# Antibody Fv design against a RelE/ParE family toxin

The target was a type II toxin-antitoxin system RelE/ParE family toxin from Pseudomonadota.

Target sequence: MRIEWSDEAQLDLVDIQSWIEQSNPRAAETLRAAIASGVGRLSQAPHAFPQGRVVGTREYVVHPNYILIYSIDATVVTVLRLLHARRQYP

Starting Fv, numbered sequentially along each chain: VH: EVQLVESGGGLVQPGGSLRLSCAASGFTIRNYYMHWVRQAPGKGLEWVASIDIDLGLISYADSVKGRFTISADTSKNTAYLQMNSLRAEDTAVYYCARGNDTSYYSGKAMAYWGQGTLVTVSS VL: DIQMTQSPSSLSASVGDRVTITCRASQSIRSYLAWYQQKPGKAPKLLIYSASSLQSGVPSRFSGSRSGTDFTLTISSLQPEDFATYYCQQGFRAPLTFGQGTKVEIK

Computed backbone of the complex, before any changes:
Amino acid sequence: MRIEWSDEAQLDLVDIQSWIEQSNPRAAETLRAAIASGVGRLSQAPHAFPQGRVVGTREYVVHPNYILIYSIDATVVTVLRLLHARRQYP
Amino acid sequence: EVQLVESGGGLVQPGGSLRLSCAASGFTIRNYYMHWVRQAPGKGLEWVASIDIDLGLISYADSVKGRFTISADTSKNTAYLQMNSLRAEDTAVYYCARGNDTSYYSGKAMAYWGQGTLVTVSS
Amino acid sequence: DIQMTQSPSSLSASVGDRVTITCRASQSIRSYLAWYQQKPGKAPKLLIYSASSLQSGVPSRFSGSRSGTDFTLTISSLQPEDFATYYCQQGFRAPLTFGQGTKVEIK
Repeated sequence: MRIEWSDEAQLDLVDIQSWIEQSNPRAAETLRAAIASGVGRLSQAPHAFPQGRVVGTREYVVHPNYILIYSIDATVVTVLRLLHARRQYP
Repeated sequence: EVQLVESGGGLVQPGGSLRLSCAASGFTIRNYYMHWVRQAPGKGLEWVASIDIDLGLISYADSVKGRFTISADTSKNTAYLQMNSLRAEDTAVYYCARGNDTSYYSGKAMAYWGQGTLVTVSS
Repeated sequence: DIQMTQSPSSLSASVGDRVTITCRASQSIRSYLAWYQQKPGKAPKLLIYSASSLQSGVPSRFSGSRSGTDFTLTISSLQPEDFATYYCQQGFRAPLTFGQGTKVEIK
């Protein structure tokens, strides 16, 4: 299935990457690779992960500290948010 | 040596289509942001679109959303810009650019640029 | 969207002069600001990234600084090859945006 990123999820990615890269560029690179791997899994098996706390969404723990929030529509998987695991959500 | 070579520009009538190519060498386009930036004659730089292939992250300027499609073919190490429903205001030199090495996590500074290809949209 | 307001739009200077160009972001972009040089008929060339980091191969007379949302490119002693148009660009988030440019001309 095709992957899209919401505007809000793109901002989440930039915010997380910018904070980590300033102090630990290696950790930022590792997280980027984990997210890329997770997006690949969503493309192949979008229904494999639990339904989320918000109706119509699913949640994928892409890294011990980070969760992708996504939705599935017809032919598209939309990444809605990328959140730190301890962050209050919704 | 990092090199980017654009091709596919030309003269086209309003409402027409063109496909631009950006052939990359000296690096693999996979894990890098690839960008298209345009410059109308005598004007400044305007960002058009970006792609990160592995993240599936694609973004467009509002002025081109729904008309332009950025894509890439990793087997050919080439990025593309499909331009549909062209308008006179799309007339510009189109550059492809690659982001910084591994610092695309922190920003999208464009370290490497091609020579540009001219697109002219005229009746 | 993040607007980049660049000033001045043009300036005249002599070889050896200290030249300062400023760029203001409409909201925080942290340090994700790049400076480019462009000569007529050529592609832009990256000078500075991350507000103050000098790109490899760029002469040390070029420097960048940040104060909040205000960013400055400085050429400490202008050389003949520095007559060009300069652009700032924010790389913090899409849509990526450029300043309108500053043309540096021979006095």

All structures and binding effects here were computed, and only experiments could confirm them.

## 1. Heavy Leu55

Mutating heavy leucine 55 to tyrosine sharply decreased predicted affinity. In CDR-H2, the leucine had packed against target Trp5, Arg32, Ile35 and Ala36 and made a backbone hydrogen bond to Trp5. The mutant could not be placed reliably, perhaps because a rigid ring was too large for this mostly hydrophobic spot between strand and helix. The starting design remained the parent sequence.

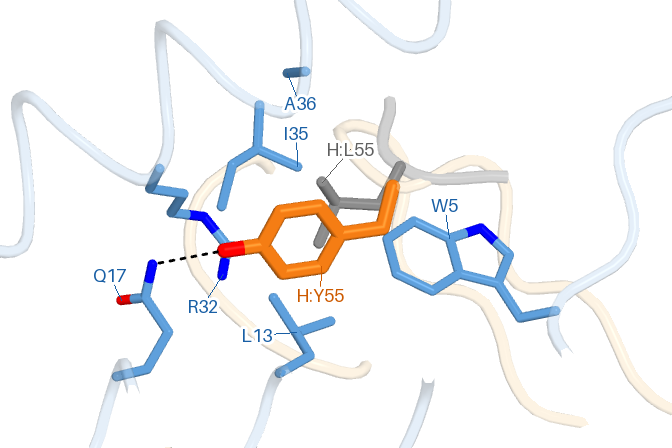
Heavy Leu55 to tyrosine near target Trp5, Arg32, Ile35 and Ala36, with the old side chain gray, the new one orange and target residues blue. Dashes in these pictures mark polar contacts in a single prediction; the description keeps to bonds found in a majority of the models.

## 2. Heavy Leu55 and Tyr104, light Tyr32

Heavy leucine 55 to tyrosine, heavy tyrosine 104 to methionine and light tyrosine 32 to phenylalanine together caused a large decrease in predicted affinity. Heavy Tyr104 in CDR-H3 had only grazed target Gln17 and Arg32, while light Tyr32 in CDR-L1 had rested on target Ser18. No dependable binding mode emerged. Tyrosine at heavy 55 had done similar harm alone, so this discarded mutant said little about the other mutations.

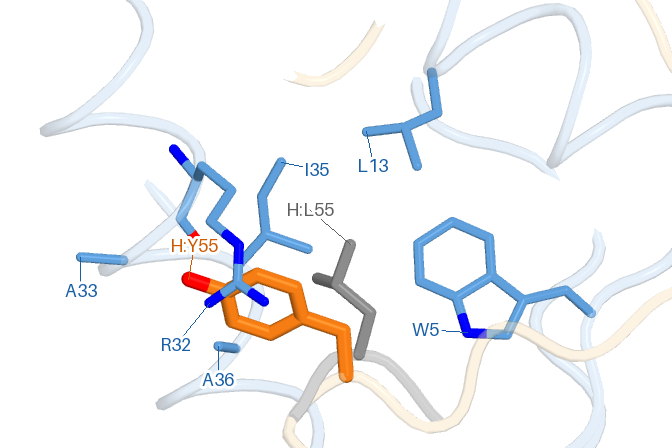
Heavy Leu55 to tyrosine near target Trp5, Ile35 and Ala36, with the mutant overlaid on the parent pose.

## 3. Heavy Gly56

Predicted affinity increased when heavy glycine 56 was changed to tryptophan. With no side chain, this CDR-H2 residue had only skimmed target Ile3 and Trp5. The indole packed against target Arg2, Ile3, Val39 and Ser43, bridging a strand and a helix. Covering this partly hydrophobic surface apparently outweighed the loss of packing between heavy Leu55 and target Trp5. The mutant became the parent sequence.

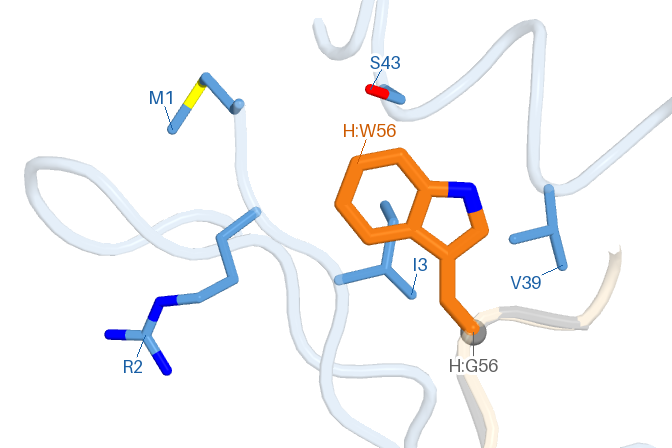
Heavy Gly56 to tryptophan beside target Arg2, Ile3, Val39 and Ser43.

## 4. Heavy Asp54 and Leu57, light Phe92

This mutant combined heavy aspartate 54 to asparagine, heavy leucine 57 to serine and light phenylalanine 92 to tyrosine, and predicted affinity decreased steeply. In the parent sequence, heavy Asp54 had formed a salt bridge with target Arg32, heavy Leu57 had packed on target Trp5 and Gln10, and light Phe92 in CDR-L3 had covered target Val14. The mutant's position was uncertain. Removing a charge and making two hydrophobic side chains more polar could each have contributed, and none of the mutations was kept.

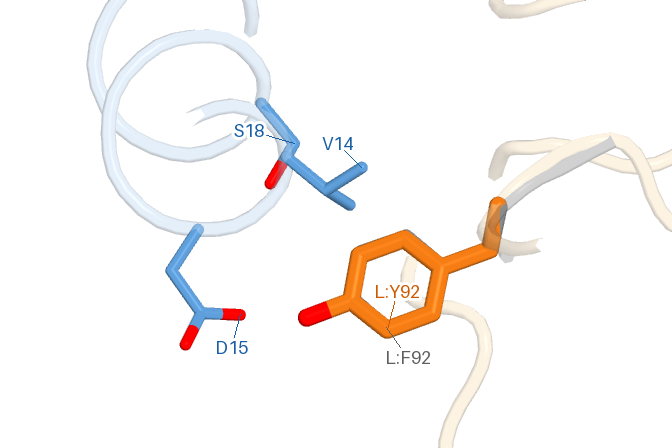
Light Phe92 to tyrosine near target Val14, Asp15 and Ser18, with the mutant superimposed on the parent pose.

## 5. Heavy Asn31, Tyr105 and Ser106

Three heavy mutations, asparagine 31 to leucine, tyrosine 105 to histidine and serine 106 to alanine, increased predicted affinity. Heavy Tyr105 had packed on target Leu13 and Gln17, whereas the smaller histidine lay along the helix against Val14, Gln17, Ser18 and Glu21. Heavy Ser106's hydrogen bonds to target Glu21 disappeared, as did one from heavy Ser103. Heavy 31, in CDR-H1, made no lasting contact as either residue. Broader CDR-H3 packing may have compensated, although no mutation was isolated. All three entered the parent sequence.

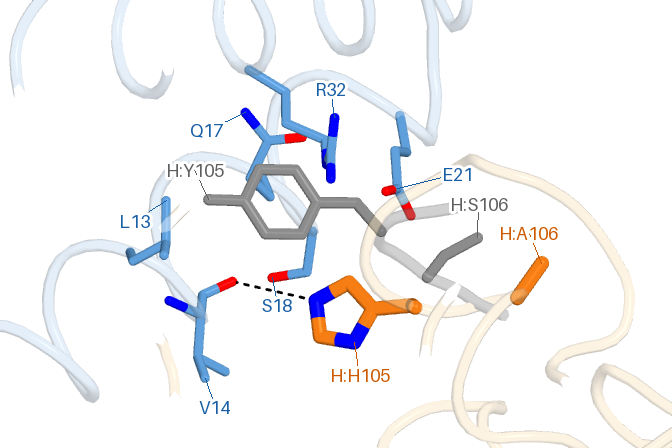
Heavy Tyr105 to histidine and Ser106 to alanine near target Val14, Gln17, Ser18 and Glu21.

## 6. Heavy Leu57, light Phe92 and Arg93

A large decrease in predicted affinity followed heavy leucine 57 to tyrosine, light phenylalanine 92 to proline and light arginine 93 to glycine. Heavy Tyr57 retained packing on target Trp5 and Gln10 and added a hydrogen bond to Gln10. Light Pro92 met target Leu11 instead of Val14, while light Gly93 gave up the arginine's contact with Leu11 and only brushed Gln10. Among other shifts, heavy Tyr104 left target Leu13 and Val14. Poorer coverage of this hydrophobic helix face was a plausible cause, and the parent sequence stood.

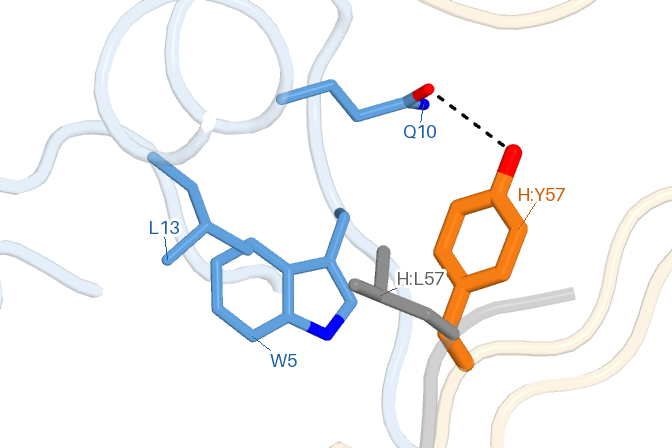
Heavy Leu57 to tyrosine beside target Trp5, Gln10 and Leu13.

## 7. Heavy Asp52 and Leu57, light Arg93

With heavy aspartate 52 to glutamine, heavy leucine 57 to methionine and light arginine 93 to tyrosine, predicted affinity decreased. Heavy Met57 still packed on target Trp5 and Gln10, and light Tyr93 on target Leu11. Neutral heavy Gln52, however, kept only a faint contact with target Arg32 where the aspartate had made a salt bridge. That loss was the likeliest explanation, though light Arg30 also lost its hydrogen bond to target Ser18. The mutant was dropped.

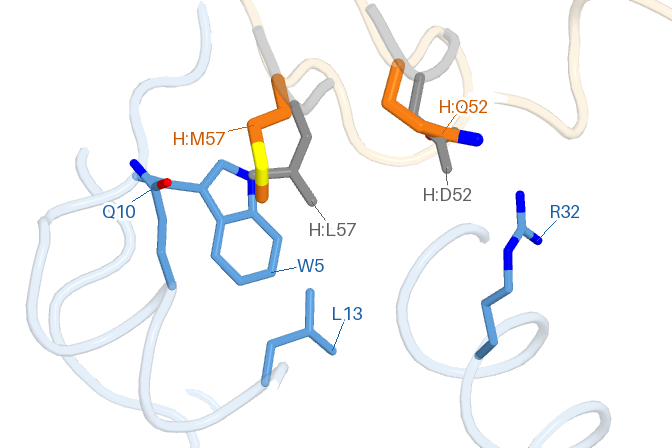
Heavy Leu57 to methionine and Asp52 to glutamine with target Trp5, Gln10, Leu13 and Arg32.

## 8. Heavy Asp54, Trp56 and His105

Changing heavy aspartate 54 to glutamate, tryptophan 56 to glycine and histidine 105 to tyrosine decreased predicted affinity. Heavy Glu54 reached target Arg32 for a salt bridge, which the shorter aspartate no longer made in this parent sequence. Heavy Tyr105 kept the histidine's packing and hydrogen-bonded to the backbone of target Leu13 and Val14, although heavy Tyr104 left Val14. These gains seemingly could not replace the tryptophan's packing on target Arg2, Ile3, Val39 and Ser43. Nothing was carried forward.

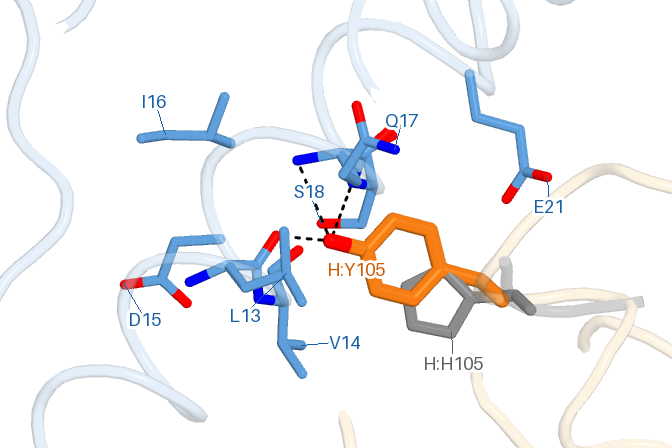
Heavy His105 to tyrosine along the target segment that includes Leu13, Val14, Gln17, Ser18 and Glu21.

## 9. Heavy Trp56

On its own, heavy tryptophan 56 to glycine decreased predicted affinity greatly. Packing on target Arg2, Ile3, Val39 and Ser43 shrank to glancing contact with Ile3 and Trp5, and heavy Leu55 came away from target Arg32. This supported the value of a substantial side chain here, and suggested that the other two mutations in mutant 8 had jointly softened the loss. The tryptophan stayed.

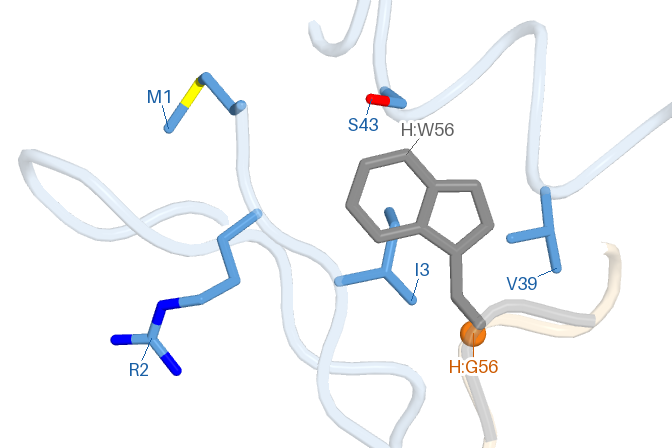
Heavy Trp56 to glycine near target Arg2, Ile3, Val39 and Ser43.

## 10. Light Tyr32

Predicted affinity decreased with light tyrosine 32 to phenylalanine. The tyrosine had packed on target Ser18 and hydrogen-bonded to Glu21, whereas the ring without its hydroxyl lay against Val14. Heavy His105 lost its own contact with target Val14, and light Arg30 its hydrogen bond to target Ser18. The phenylalanine appeared to give up polar contacts for little new packing overall, and it was not adopted.

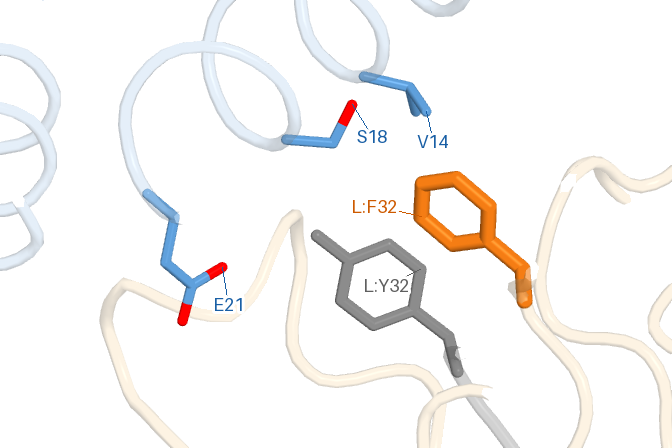
Light Tyr32 to phenylalanine with target Val14, Ser18 and Glu21.

## 11. Heavy Asp54, Leu55 and Tyr104

Heavy aspartate 54 to isoleucine, leucine 55 to alanine and tyrosine 104 to isoleucine produced a steep decrease in predicted affinity. Heavy Asp54 had been marginal, but heavy Leu55 had packed on target Arg32, Ile35 and Ala36, and heavy Tyr104 on target Leu13, Val14 and Gln17. Modelling gave no trustworthy complex. Shrinking packing residues in both CDR-H2 and CDR-H3 may have removed too much surface, and the parent sequence was retained.

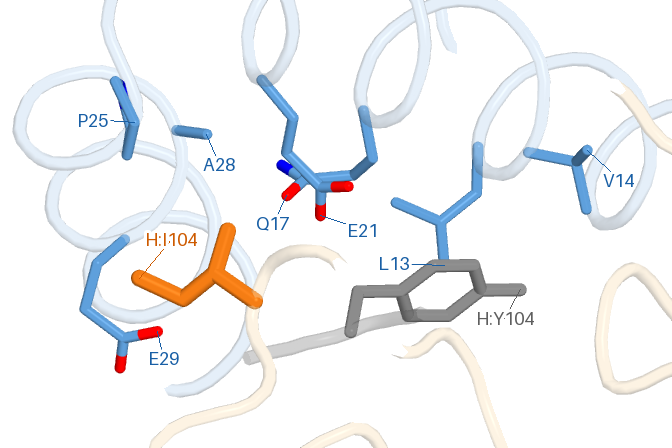
Heavy Tyr104 to isoleucine near target Leu13, Val14 and Gln17, with the mutant overlaid on the parent pose.

## 12. Light Arg93

Light arginine 93 to asparagine decreased predicted affinity. The arginine had packed on target Leu11, presumably through its long aliphatic stem. The short, polar asparagine scarcely reached Leu11 or Val14, and heavy His105 also lost its packing on target Val14. Side-chain length therefore seemed useful at this CDR-L3 position, which remained arginine.

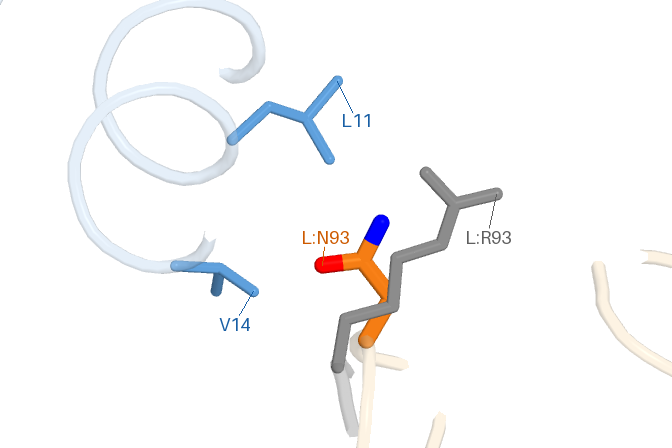
Light Arg93 to asparagine beside target Leu11 and Val14.

## 13. Light Tyr32

Mutating light tyrosine 32 to methionine increased predicted affinity. Like phenylalanine, methionine traded the contacts with target Ser18 and Glu21 for packing on Val14, and light Arg30 again lost its hydrogen bond to target Ser18. Heavy His105 left target Val14 and Gln17. This time, however, heavy Tyr104 gained packing on target Ser18 and Glu21, and heavy Arg30 gained a backbone hydrogen bond with target Arg32. A flexible side chain may have let neighboring loops settle in a way a ring did not. This became the parent sequence.

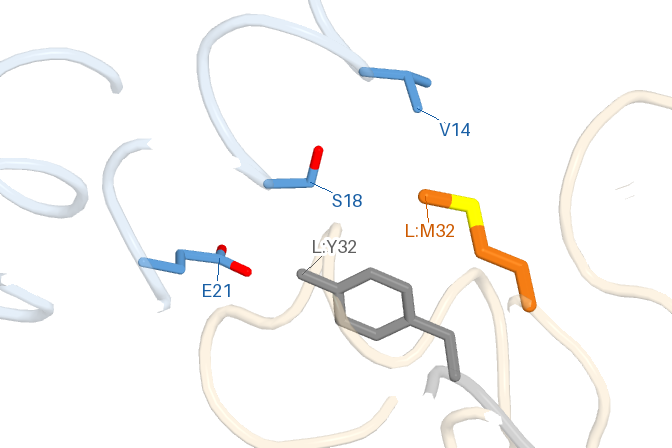
Light Tyr32 to methionine with target Val14, Ser18 and Glu21.

## 14. Heavy Leu57 and Tyr104, light Arg30

Combining heavy leucine 57 to isoleucine, heavy tyrosine 104 to asparagine and light arginine 30 to tyrosine decreased predicted affinity sharply. The Fv adopted a different pose. Heavy Ile57 met target Trp19 instead of Trp5 and Gln10, and light Tyr30 lay on target Val14, without the arginine's salt bridge to Asp15. Heavy Asn104 packed on target Asp15 and Ile16 and hydrogen-bonded to Arg87, abandoning the tyrosine's long contact from Leu13 to Glu21. Losing both the ring and the charge probably undermined the original pose. The mutant was set aside.

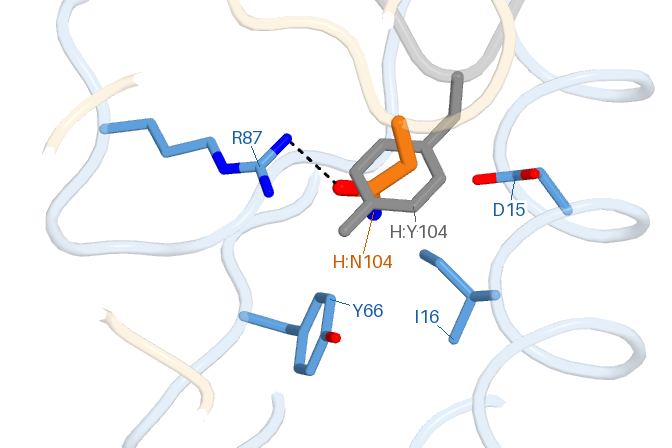
Heavy Tyr104 to asparagine near target Asp15, Ile16, Tyr66 and Arg87, with the parent Fv overlaid on the new pose.

## 15. Heavy Leu55

Predicted affinity decreased heavily when heavy leucine 55 was changed to phenylalanine. The leucine had packed on target Ile35 and Ala36, with its backbone hydrogen-bonded to Trp5, but the mutant found no convincing placement. Since phenylalanine fared as tyrosine had, ring size or shape was a likelier obstacle than the hydroxyl. Leucine was kept.

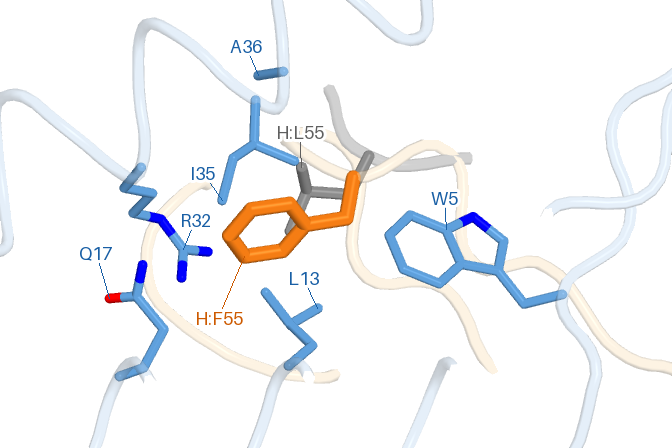
Heavy Leu55 to phenylalanine among target Trp5, Arg32, Ile35 and Ala36.

## 16. Light Arg30 and Phe92

Light arginine 30 to tyrosine with light phenylalanine 92 to isoleucine brought a large decrease in predicted affinity. Light Arg30 had paired with target Asp15, and light Phe92 had spanned target Leu11 and Val14. The mutant's binding mode was unresolved. Tyrosine could not supply the charge, and isoleucine offered less surface, but their effects could not be separated. The parent sequence was unchanged.

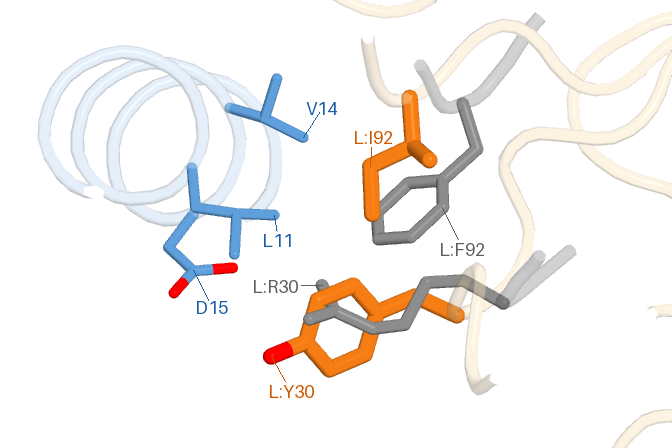
Light Phe92 to isoleucine and Arg30 to tyrosine near target Leu11, Val14 and Asp15.

## 17. Heavy Trp56 and Thr102

Heavy tryptophan 56 to methionine and threonine 102 to phenylalanine together increased predicted affinity. Heavy Met56 gave up target Arg2 but kept Ile3, Val39 and Ser43, suggesting that this patch did not require an aromatic ring. Heavy 102 in CDR-H3 only grazed target Glu21 before and after, while heavy His105 gained a hydrogen bond to Glu21. The contacts did not reveal which mutation helped. Both were kept.

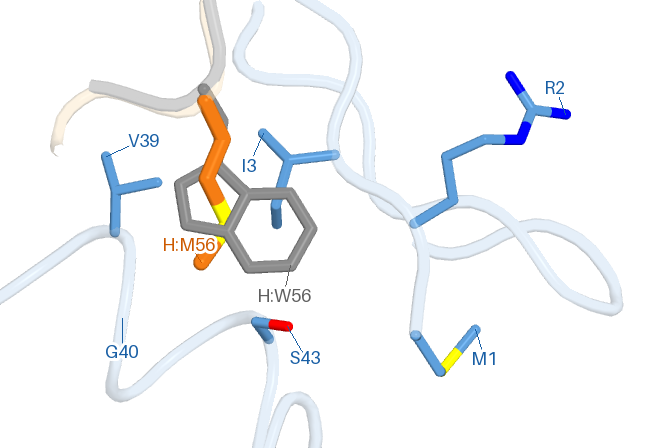
Heavy Trp56 to methionine beside target Arg2, Ile3, Val39 and Ser43.

## The final design

Mutant 17 was the best overall, with a confidently modelled interface and a large increase in predicted affinity over the start. It carried heavy Leu31, Met56, Phe102, His105 and Ala106, and light Met32.

Final sequence: VH: EVQLVESGGGLVQPGGSLRLSCAASGFTIRLYYMHWVRQAPGKGLEWVASIDIDLMLISYADSVKGRFTISADTSKNTAYLQMNSLRAEDTAVYYCARGNDFSYHAGKAMAYWGQGTLVTVSS VL: DIQMTQSPSSLSASVGDRVTITCRASQSIRSMLAWYQQKPGKAPKLLIYSASSLQSGVPSRFSGSRSGTDFTLTISSLQPEDFATYYCQQGFRAPLTFGQGTKVEIK

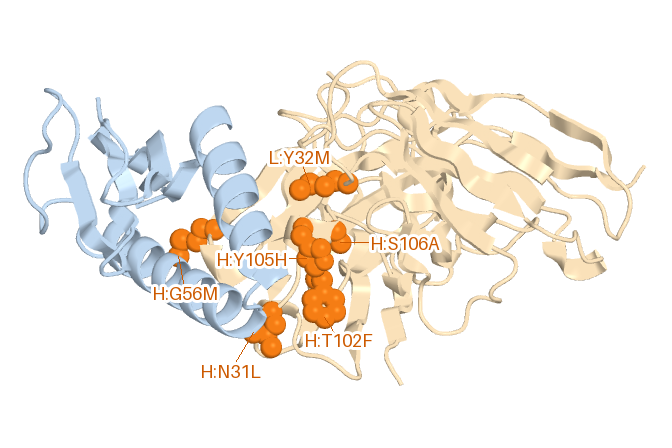
The final complex, with the target pale blue, the Fv pale orange and side chains that differ from the start as orange spheres.

## What the predictions favored

The predictions favored hydrophobic CDR-H2 side chains where the target's strand met its helices. Heavy 55 suited leucine against target Trp5, Ile35 and Ala36, and neither aromatic replacement was tolerated. Heavy 56 needed bulk over target Ile3, Val39 and Ser43, supplied by tryptophan or methionine but not glycine. Heavy Leu57 covered target Trp5 and Gln10.

Along the target helix from Leu11 to Gln22, the favored arrangement had heavy Tyr104 packing broadly and heavy His105 hydrogen-bonding to Glu21. Light Phe92 and a flexible light Met32 covered the hydrophobic target residues Leu11 and Val14. Phenylalanine at light 32 and a short polar residue at light 93 were disfavored.

Two salt bridges completed the interface, heavy Asp52 with target Arg32 and light Arg30 with target Asp15. The predictions favored keeping both charges and avoiding smaller side chains at heavy 104 and light 92, although that evidence came only from combined mutations.